The target is a HicA family toxin from a type II toxin-antitoxin system of Bacteroidota: MFKYTKHSLKKIEALLEAQGYKVRYEKGSFQSGYCIVENRKIAVINRFFDTEGRINTLLEILGTIEVDETQFEDPKQLKFYRDLQRMGAPEDSTEEEPTEETAEP

The starting design is a 94-residue minibinder: GKEELKKYLKFFKKRGKNKEPFTKKQIKKLKKIIKKAEKLQKENGIYDEDGIIVFIFIFYSENAPKKTNKEIIDLLKEKVDEYIFKKYIKEYQQ

Modelled complex:
Amino acid sequence: MFKYTKHSLKKIEALLEAQGYKVRYEKGSFQSGYCIVENRKIAVINRFFDTEGRINTLLEILGTIEVDETQFEDPKQLKFYRDLQRMGAPEDSTEEEPTEETAEP
Amino acid sequence: GKEELKKYLKFFKKRGKNKEPFTKKQIKKLKKIIKKAEKLQKENGIYDEDGIIVFIFIFYSENAPKKTNKEIIDLLKEKVDEYIFKKYIKEYQQ
């Protein structure tokens, strides 16, 4: 069961770190995101977000990047990631029409 | 080739629908700026290579609503040097 806690935040950070991302919390008036320069991958998060905001931002980044599940060496971490993917699916199981992106994945 | 173009800055949320992605020429300029900045850090005993990338990301995010990609990259040539100097001074404070 997923809850918006500091414990959940740390687990999501670890998912990104397993994918080779460094998670950095920075001050400023920027929009959170990530950058890839050569082989350096950095998620840059606005430090002023509370725990829920940080979690939501990291989940959006996680859903956008290319995830290699073989990088999750801990079976519990892999299970957590797969549980998060299920949580992101439509809850009512209603098929949604493609919105304009014919192949989202 | 095309796979090297994955070495580019990406923002989590868009800033206006008219913002174009980086061109190949702009990516090449960004690579030069980063490489020069890393060399300058080493010459001054600074070892935070990720800090340069983070600074560029933040600078771009803060300036993208008002400035074109070209304008921001032109400013970055000077602004990265200023960032390194400011950080270097802080590390030498007693």

The site centres on the target's strands and the loop from Ser29 to Ser32. The binder's third helix lays Ile53, Val54, Phe57 and Ile58 across a largely hydrophobic patch that includes target Phe30, Cys35, Val37, Ile42 and Val44. Binder Glu38, Asp48 and Asp50 pair with target Arg40, Arg24 and Lys22, while the binder's first strand lies beside target Ser32 to Tyr34.

Every complex here is a computer model, and every binding outcome is a prediction drawn from such models. Each candidate carries substitutions in the binder and is compared with the parent sequence, the best design so far.

## Candidate 1

What is the verdict on Lys6 to Arg, Phe12 to Tyr and Phe57 to Tyr? Very unfavourable: predicted binding falls sharply, and the binder cannot be placed reliably. In the parent, Phe12 rests against target Ser32 and Gly33, and Phe57 against target Phe30, Gly33, Cys35 and Val44. Burying a hydroxyl at either position may be costly.

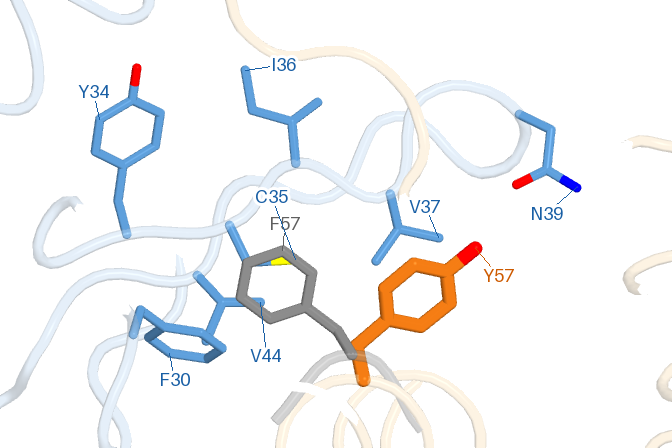
Phe57 to Tyr near target Phe30, Cys35 and Val44, with the old side chain gray, the new one orange and the target's residues blue. Each close-up shows one of several predicted models, with close polar atoms joined by dashes; the text counts only contacts that most of the models share.

## Candidate 2

Is the candidate with Lys14 to Asn and Asp74 to Glu expected to keep, gain or lose binding? It is likely to keep it, and the parent stays. Asn14 hydrogen-bonds to target Gln31, which the lysine only brushed, and binder Glu62 meets target Phe30, without evident benefit. Position 74 stays out of contact.

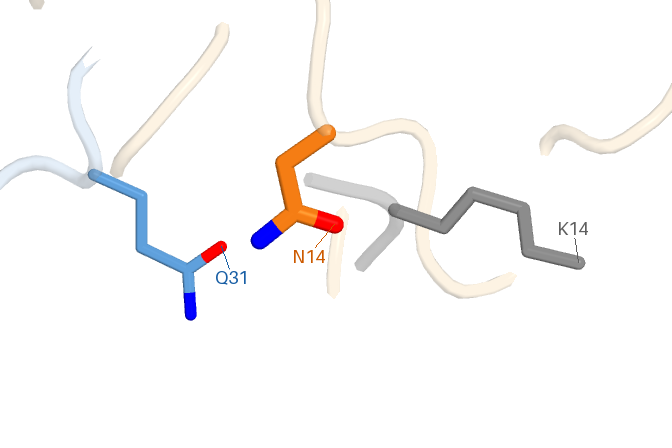
Lys14 to Asn beside target Gln31.

## Candidate 3

Do Tyr8 to Pro, Glu49 to Ala and Glu62 to Ile leave binding intact? No, they severely impair predicted binding, leaving no trustworthy arrangement. Isoleucine cannot reproduce Glu62's hydrogen bond to the backbone of target Ser29, and proline may distort the approach to the binder's first strand. Tyr8 and Glu49 had only marginal contacts.

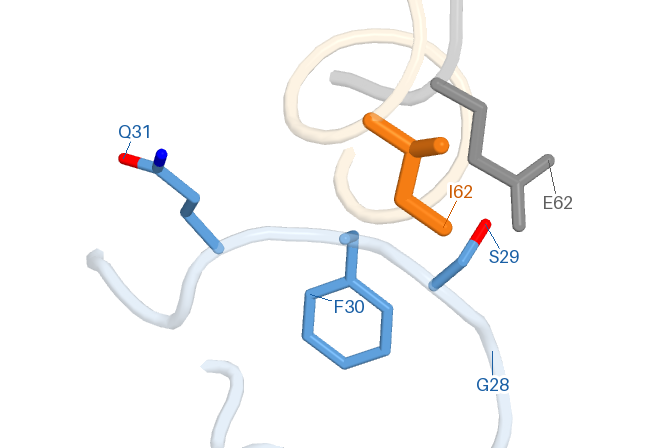
Glu62 to Ile, laid onto the parent's pose, near target Ser29 and Phe30.

## Candidate 4

Does affinity rise or fall with Lys7 to Arg and Phe57 to Leu? Predicted affinity falls steeply, and the binder's placement becomes uncertain. Lys7 only grazed target Ile36, so the likelier cause is leucine underfilling the space between target Phe30, Cys35 and Val44.

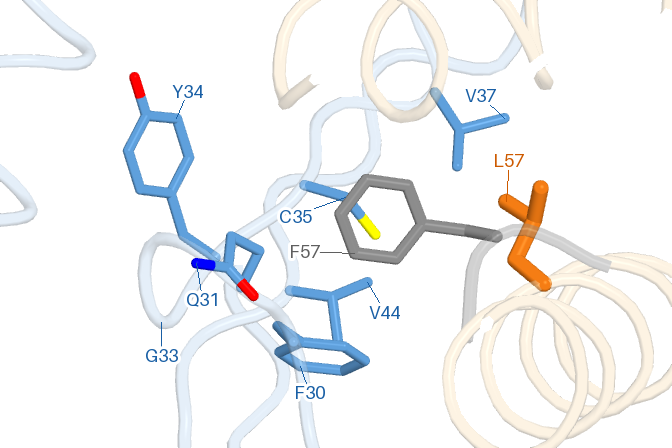
Phe57 to Leu among target Phe30, Cys35 and Val44.

## Candidate 5

Does the candidate with Lys13 to Gln, Lys31 to Met and Asp50 to Asn bind less well than its parent? Yes, far less well in the prediction, with no dependable docking. Both lysines were peripheral, but Asp50 formed a salt bridge with target Lys22. Neutralising it plausibly hurts on this positively charged edge.

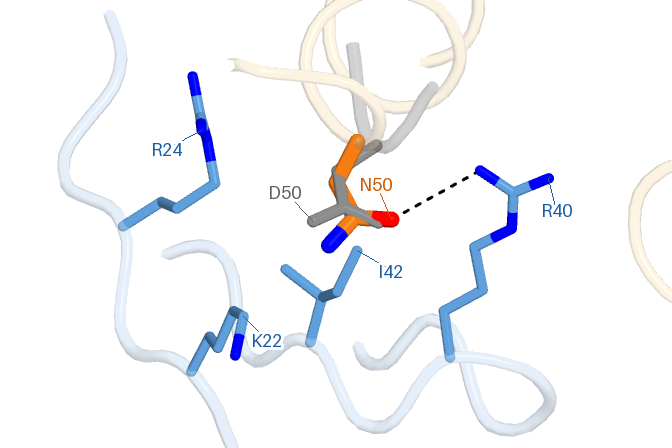
Asp50 to Asn near target Lys22, Arg24 and Ile42.

## Candidate 6

Where do Phe12 to Tyr, Lys31 to Asn and Ile58 to Asn put the design? Far behind the parent in predicted binding, without a credible bound position. Ile58 lay against target Glu26 and Phe30, and polar asparagine probably suits that aromatic neighbour poorly. The added hydroxyl at position 12 could also contribute.

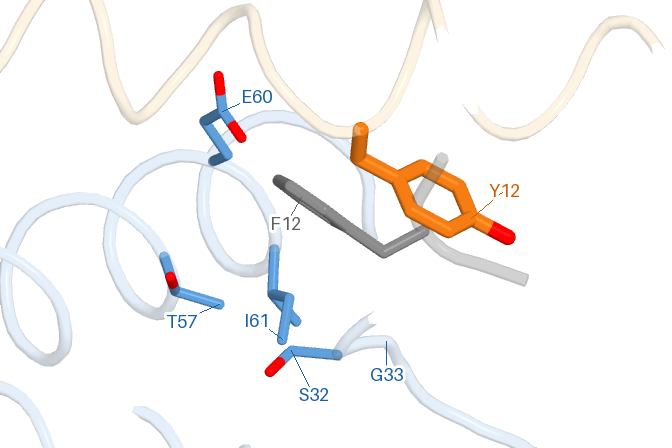
Phe12 to Tyr, laid onto the parent's pose, near target Ser32 and Gly33.

## Candidate 7

What is the verdict on Lys13 to Pro, Pro21 to Lys and Pro65 to Gly? Favourable: predicted binding rises, and this becomes the parent sequence. Pro13 nestles against target Gln31, which the lysine scarcely reached, while positions 21 and 65 make no lasting contact.

Binder Tyr8 and Lys10 gain backbone hydrogen bonds with target Glu38 and Ile36, and binder Phe11 meets target Cys35. This resembles strand pairing along a sheet edge, perhaps helped by proline's rigidity, though no substitution is tested alone.

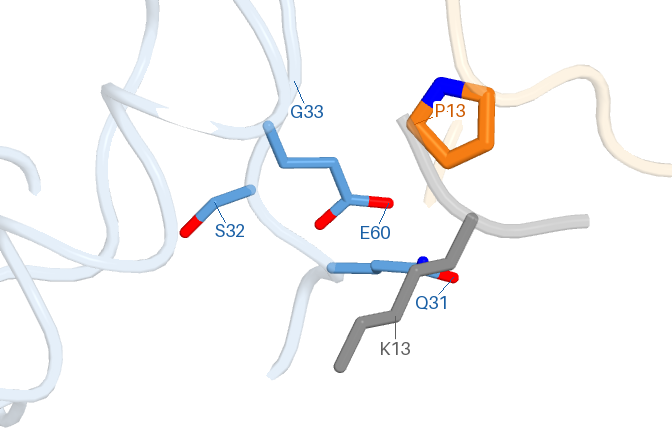
Lys13 to Pro near target Gln31, Ser32 and Gly33.

## Candidate 8

Should Lys14 to Gln and Ile52 to Pro keep, gain or lose binding? They are predicted to gain it, and both are carried forward. Gln14 only skims target Gln31, position 52 stays clear of the target, and binder Phe57 loses touch with target Phe30. These contacts do not explain the gain.

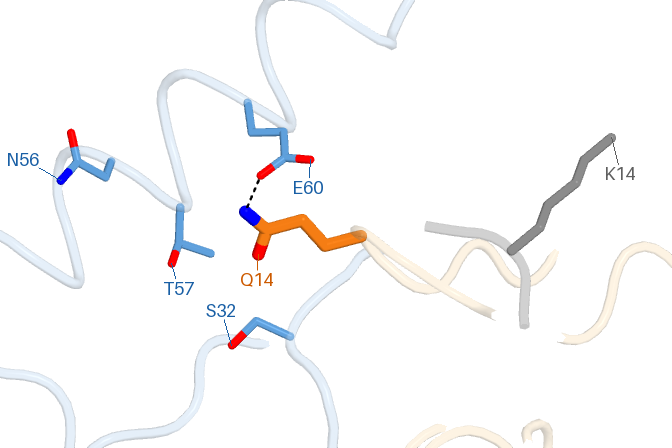
Lys14 to Gln, with the old binder laid onto the new pose, near target Ser32, Thr57 and Glu60.

## Candidate 9

Do Glu3 to Asn, Gly16 to Ser and Tyr88 to Arg leave binding intact? Yes, and they improve predicted binding, giving a new parent sequence. None contacts the target steadily before or after, so the effect is presumably indirect. Binder Gln14 settles against target Ser32 and binder Phe57 regains target Phe30, while binder Lys10 releases target Tyr34 and binder Phe12 leaves target Thr64.

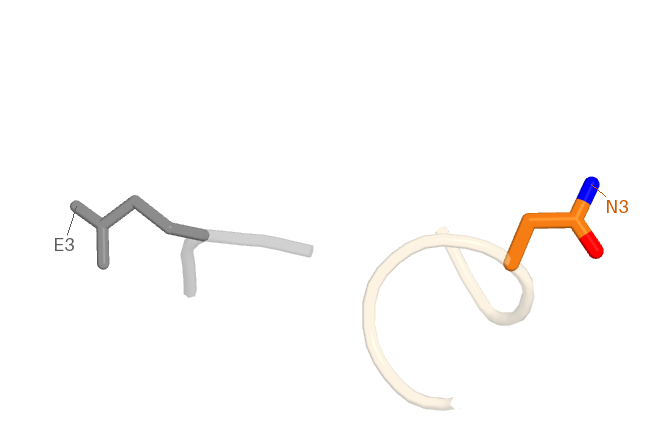
Glu3 to Asn, with the old binder laid onto the new pose and no target residue close enough to draw.

## Candidate 10

Is affinity gained or lost with Gln14 to His and Ile58 to Leu? Much predicted affinity is lost. In the parent, Gln14 hydrogen-bonds to target Glu60 and the backbones of target Ser32 and Thr57. Histidine keeps the first two bonds but loses Thr57, while Leu58 gives up isoleucine's contact with target Val44. Precise shape seems to matter at one or both positions.

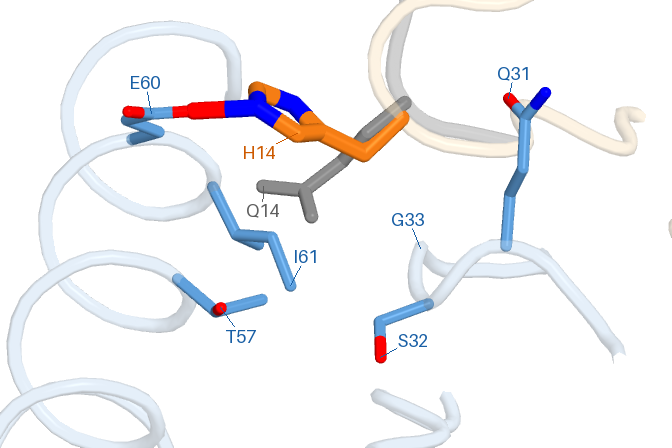
Gln14 to His near target Ser32, Thr57 and Glu60.

## Candidate 11

Do Leu9 to Glu, Gln14 to Ser and Lys31 to Leu weaken binding? Yes, the candidate is predicted to bind less well. Glu9 abandons leucine's hydrophobic contact with target Val37. Ser14 keeps the backbone bond to target Ser32 but appears too short to reach target Thr57 and Glu60. Leu31 still touches target Glu38 but cannot form lysine's salt bridge.

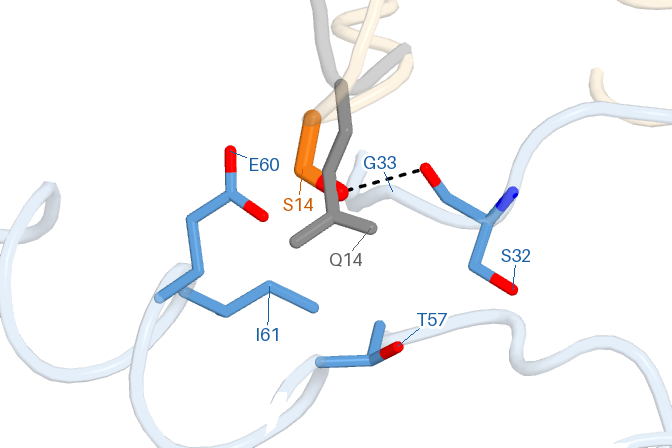
Gln14 to Ser near target Ser32, Thr57 and Glu60.

## Candidate 12

Where does the candidate with Lys6 to Arg, Phe11 to Tyr and Glu62 to Gln stand? Far behind its parent in predicted binding. Tyr11 loses phenylalanine's contact with target Cys35, and the backbone bonds from binder Tyr8 and Lys10 disappear, suggesting that the strand loosens. Gln62 trades contact with target Phe30 for a bond to the target's Ser29 backbone. Arg6 makes no lasting contact.

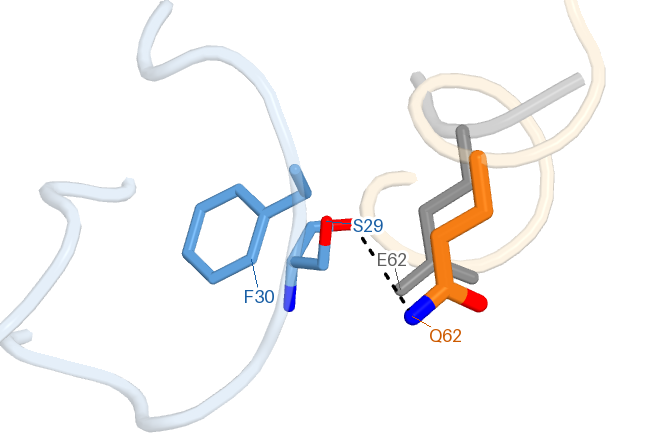
Glu62 to Gln beside target Ser29 and Phe30.

## Candidate 13

What is the verdict on Lys6 to Asn and Phe12 to Met? Neutral: predicted binding is about level, and the parent stays. Met12 preserves both the backbone bond and the packing with target Tyr34, so a ring appears dispensable here. Position 6 loses only a glancing contact with target Glu38.

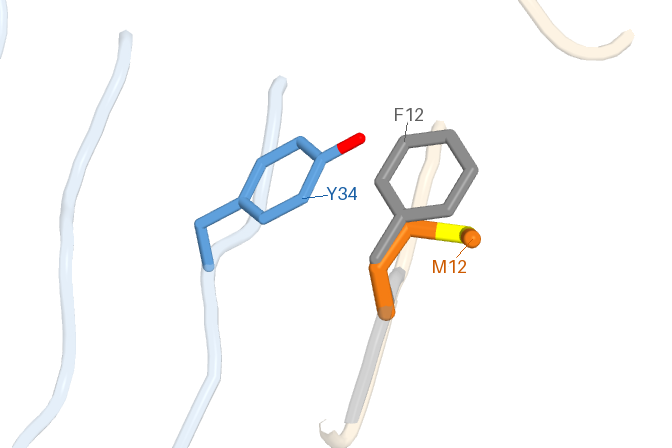
Phe12 to Met beside target Tyr34.

## Candidate 14

Are Leu9 to Gly, Phe12 to His and Arg15 to Trp likely to keep, gain or lose binding? They are predicted to lose a great deal. Gly9 has no side chain to offer target Val37, His12 leaves target Tyr34 for Gln31 to Gly33, and Trp15 forfeits arginine's salt bridge with target Glu60. Binder Tyr8 and Gln14 also lose their backbone bonds, suggesting disruption all along the strand.

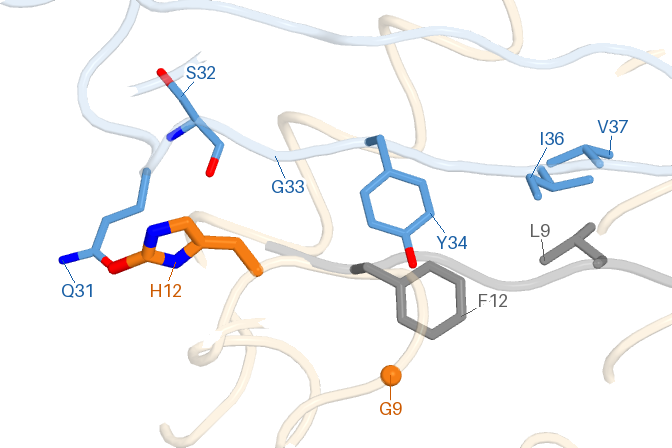
Phe12 to His and Leu9 to Gly near target Ser32, Tyr34 and Val37.

## Candidate 15

Does binding survive Lys6 to Arg and Gly51 to Ile unharmed? No, predicted binding is impaired. Position 51 merely grazes target Arg24 either way, and Arg6 loses lysine's faint contact with target Glu38. Binder Tyr8 and Lys31 lose packing against target Ile36 and Glu38, but the cause is unclear.

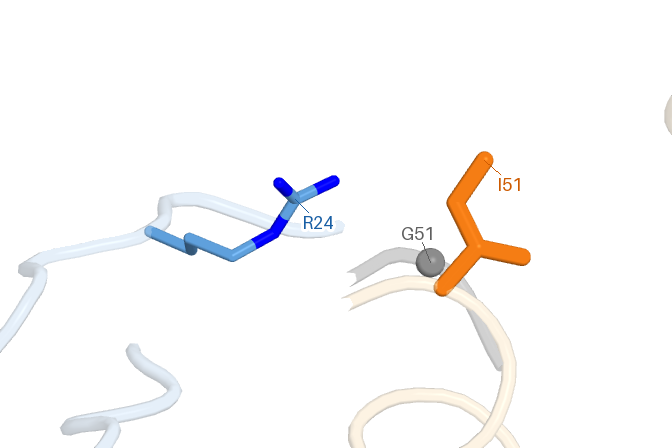
Gly51 to Ile near target Arg24.

## Candidate 16

Do Lys10 to Arg, Ile53 to Val and Phe57 to Leu raise or lower affinity? They lower predicted affinity greatly. Arg10 loses the backbone bond to target Ile36, and Val53 no longer reaches target Arg40. Leu57 retains target Cys35 and Val44 but loses Phe30, Gly33 and Tyr34. The smaller side chains probably leave the hydrophobic patch poorly covered.

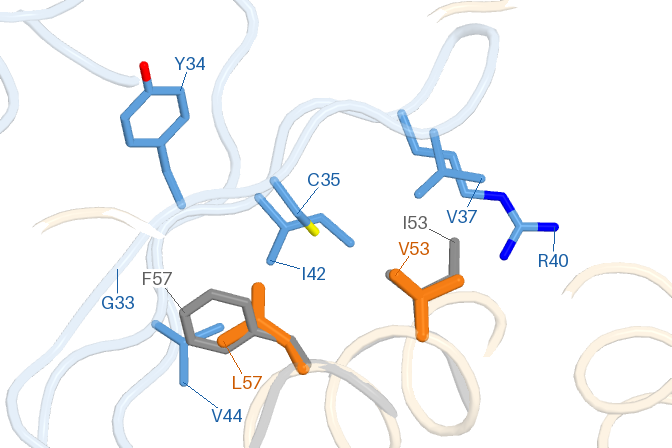
Phe57 to Leu and Ile53 to Val near target Cys35, Val37, Ile42 and Val44.

## Candidate 17

Does the candidate with Arg15 to Phe, Glu49 to Gln and Ser61 to Lys bind less well? Yes, much less well in the model, and the binder shifts position. Phe15 and Gln49 give up salt bridges to target Glu60 and Lys22. Lys61 leans on target Gln31 without serine's hydrogen bond to its backbone. Losing polar anchors on both flanks may account for the shift.

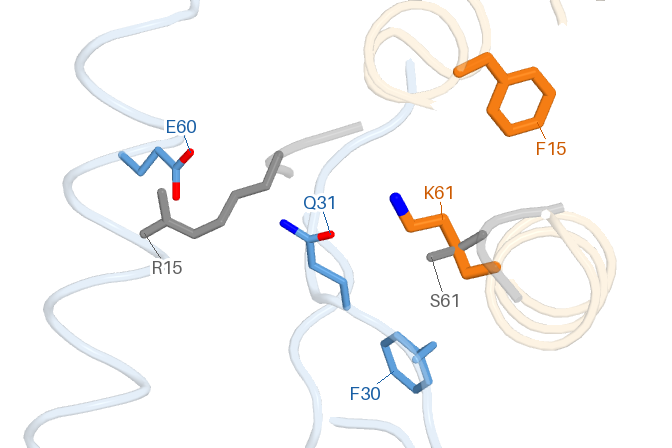
Ser61 to Lys and Arg15 to Phe near target Phe30, Gln31 and Glu60.

## Candidate 18

Where do Lys10 to Met, Arg15 to Asn and Ser61 to Tyr leave the design? Far behind the parent in predicted binding. Met10 loses the backbone bond to target Ile36, and Asn15 the salt bridge to target Glu60. Tyr61 reaches target Phe30 but drops the bond to target Gln31. The new aromatic contact apparently cannot offset these losses.

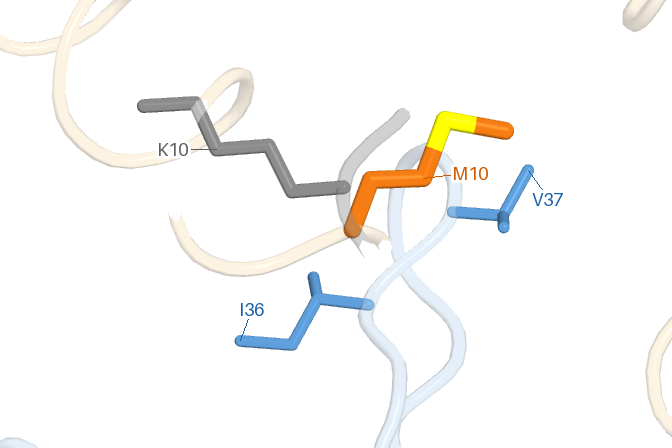
Lys10 to Met near target Ile36 and Val37.

## Candidate 19

What is the verdict on Ile34 to Val, Glu49 to His and Asp50 to Gln? Very unfavourable: predicted binding drops sharply. Both salt bridges to target Lys22 vanish, although Gln50 still lies against target Lys22 and Ile42. Position 34 is marginal before and after, so the lost negative charge is the likelier explanation.

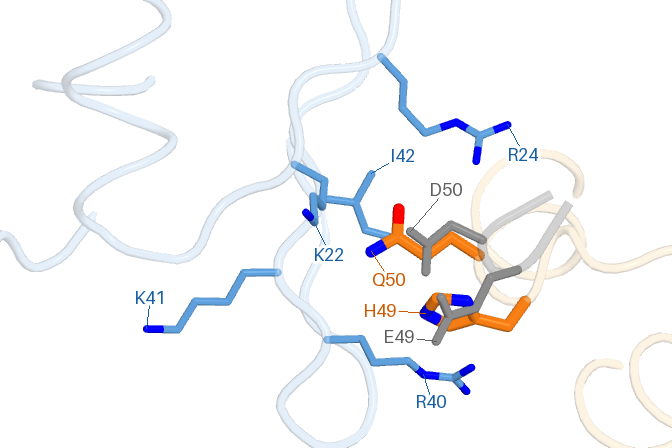
Asp50 to Gln and Glu49 to His near target Lys22, Arg40 and Ile42.

## What this target wants

The best design is candidate 9, with a confidently modelled interface and far better predicted binding than the start: GKNELKKYLKFFPQRSKNKEKFTKKQIKKLKKIIKKAEKLQKENGIYDEDGPIVFIFIFYSENAGKKTNKEIIDLLKEKVDEYIFKKRIKEYQQ

It carries Glu3 to Asn, Lys13 to Pro, Lys14 to Gln, Gly16 to Ser, Pro21 to Lys, Ile52 to Pro, Pro65 to Gly and Tyr88 to Arg.

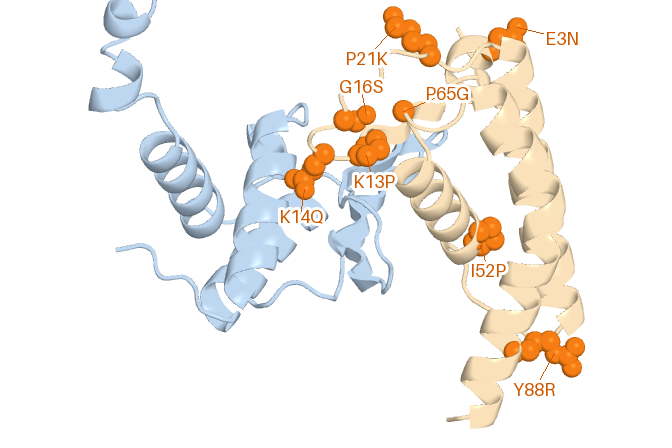
The final complex, with the target pale blue, the binder pale orange and side chains that differ from the start as orange spheres.

The predictions favour a binder that pairs its backbone with target Ser32, Tyr34, Ile36 and Glu38. Along that stretch they favour hydrophobic Leu9 and Phe11, phenylalanine or methionine at position 12, and Gln14 reaching target Thr57 and Glu60. Binder Ile53, Val54, Phe57 and Ile58 cover the hydrophobic patch, with small, polar Ser61 bonding to target Gln31.

Around the rim, they favour complementary charges: acidic binder residues at 38, 48, 49 and 50 facing target Arg40, Arg24 and Lys22, and basic ones at 15 and 31 facing target Glu60 and Glu38.

They disfavour shrinking the helix's hydrophobic side chains or making them polar, adding hydroxyls to the interface phenylalanines, neutralising the salt bridges and disturbing the strand pairing. Because the substitutions come in groups, each single-position preference remains an inference.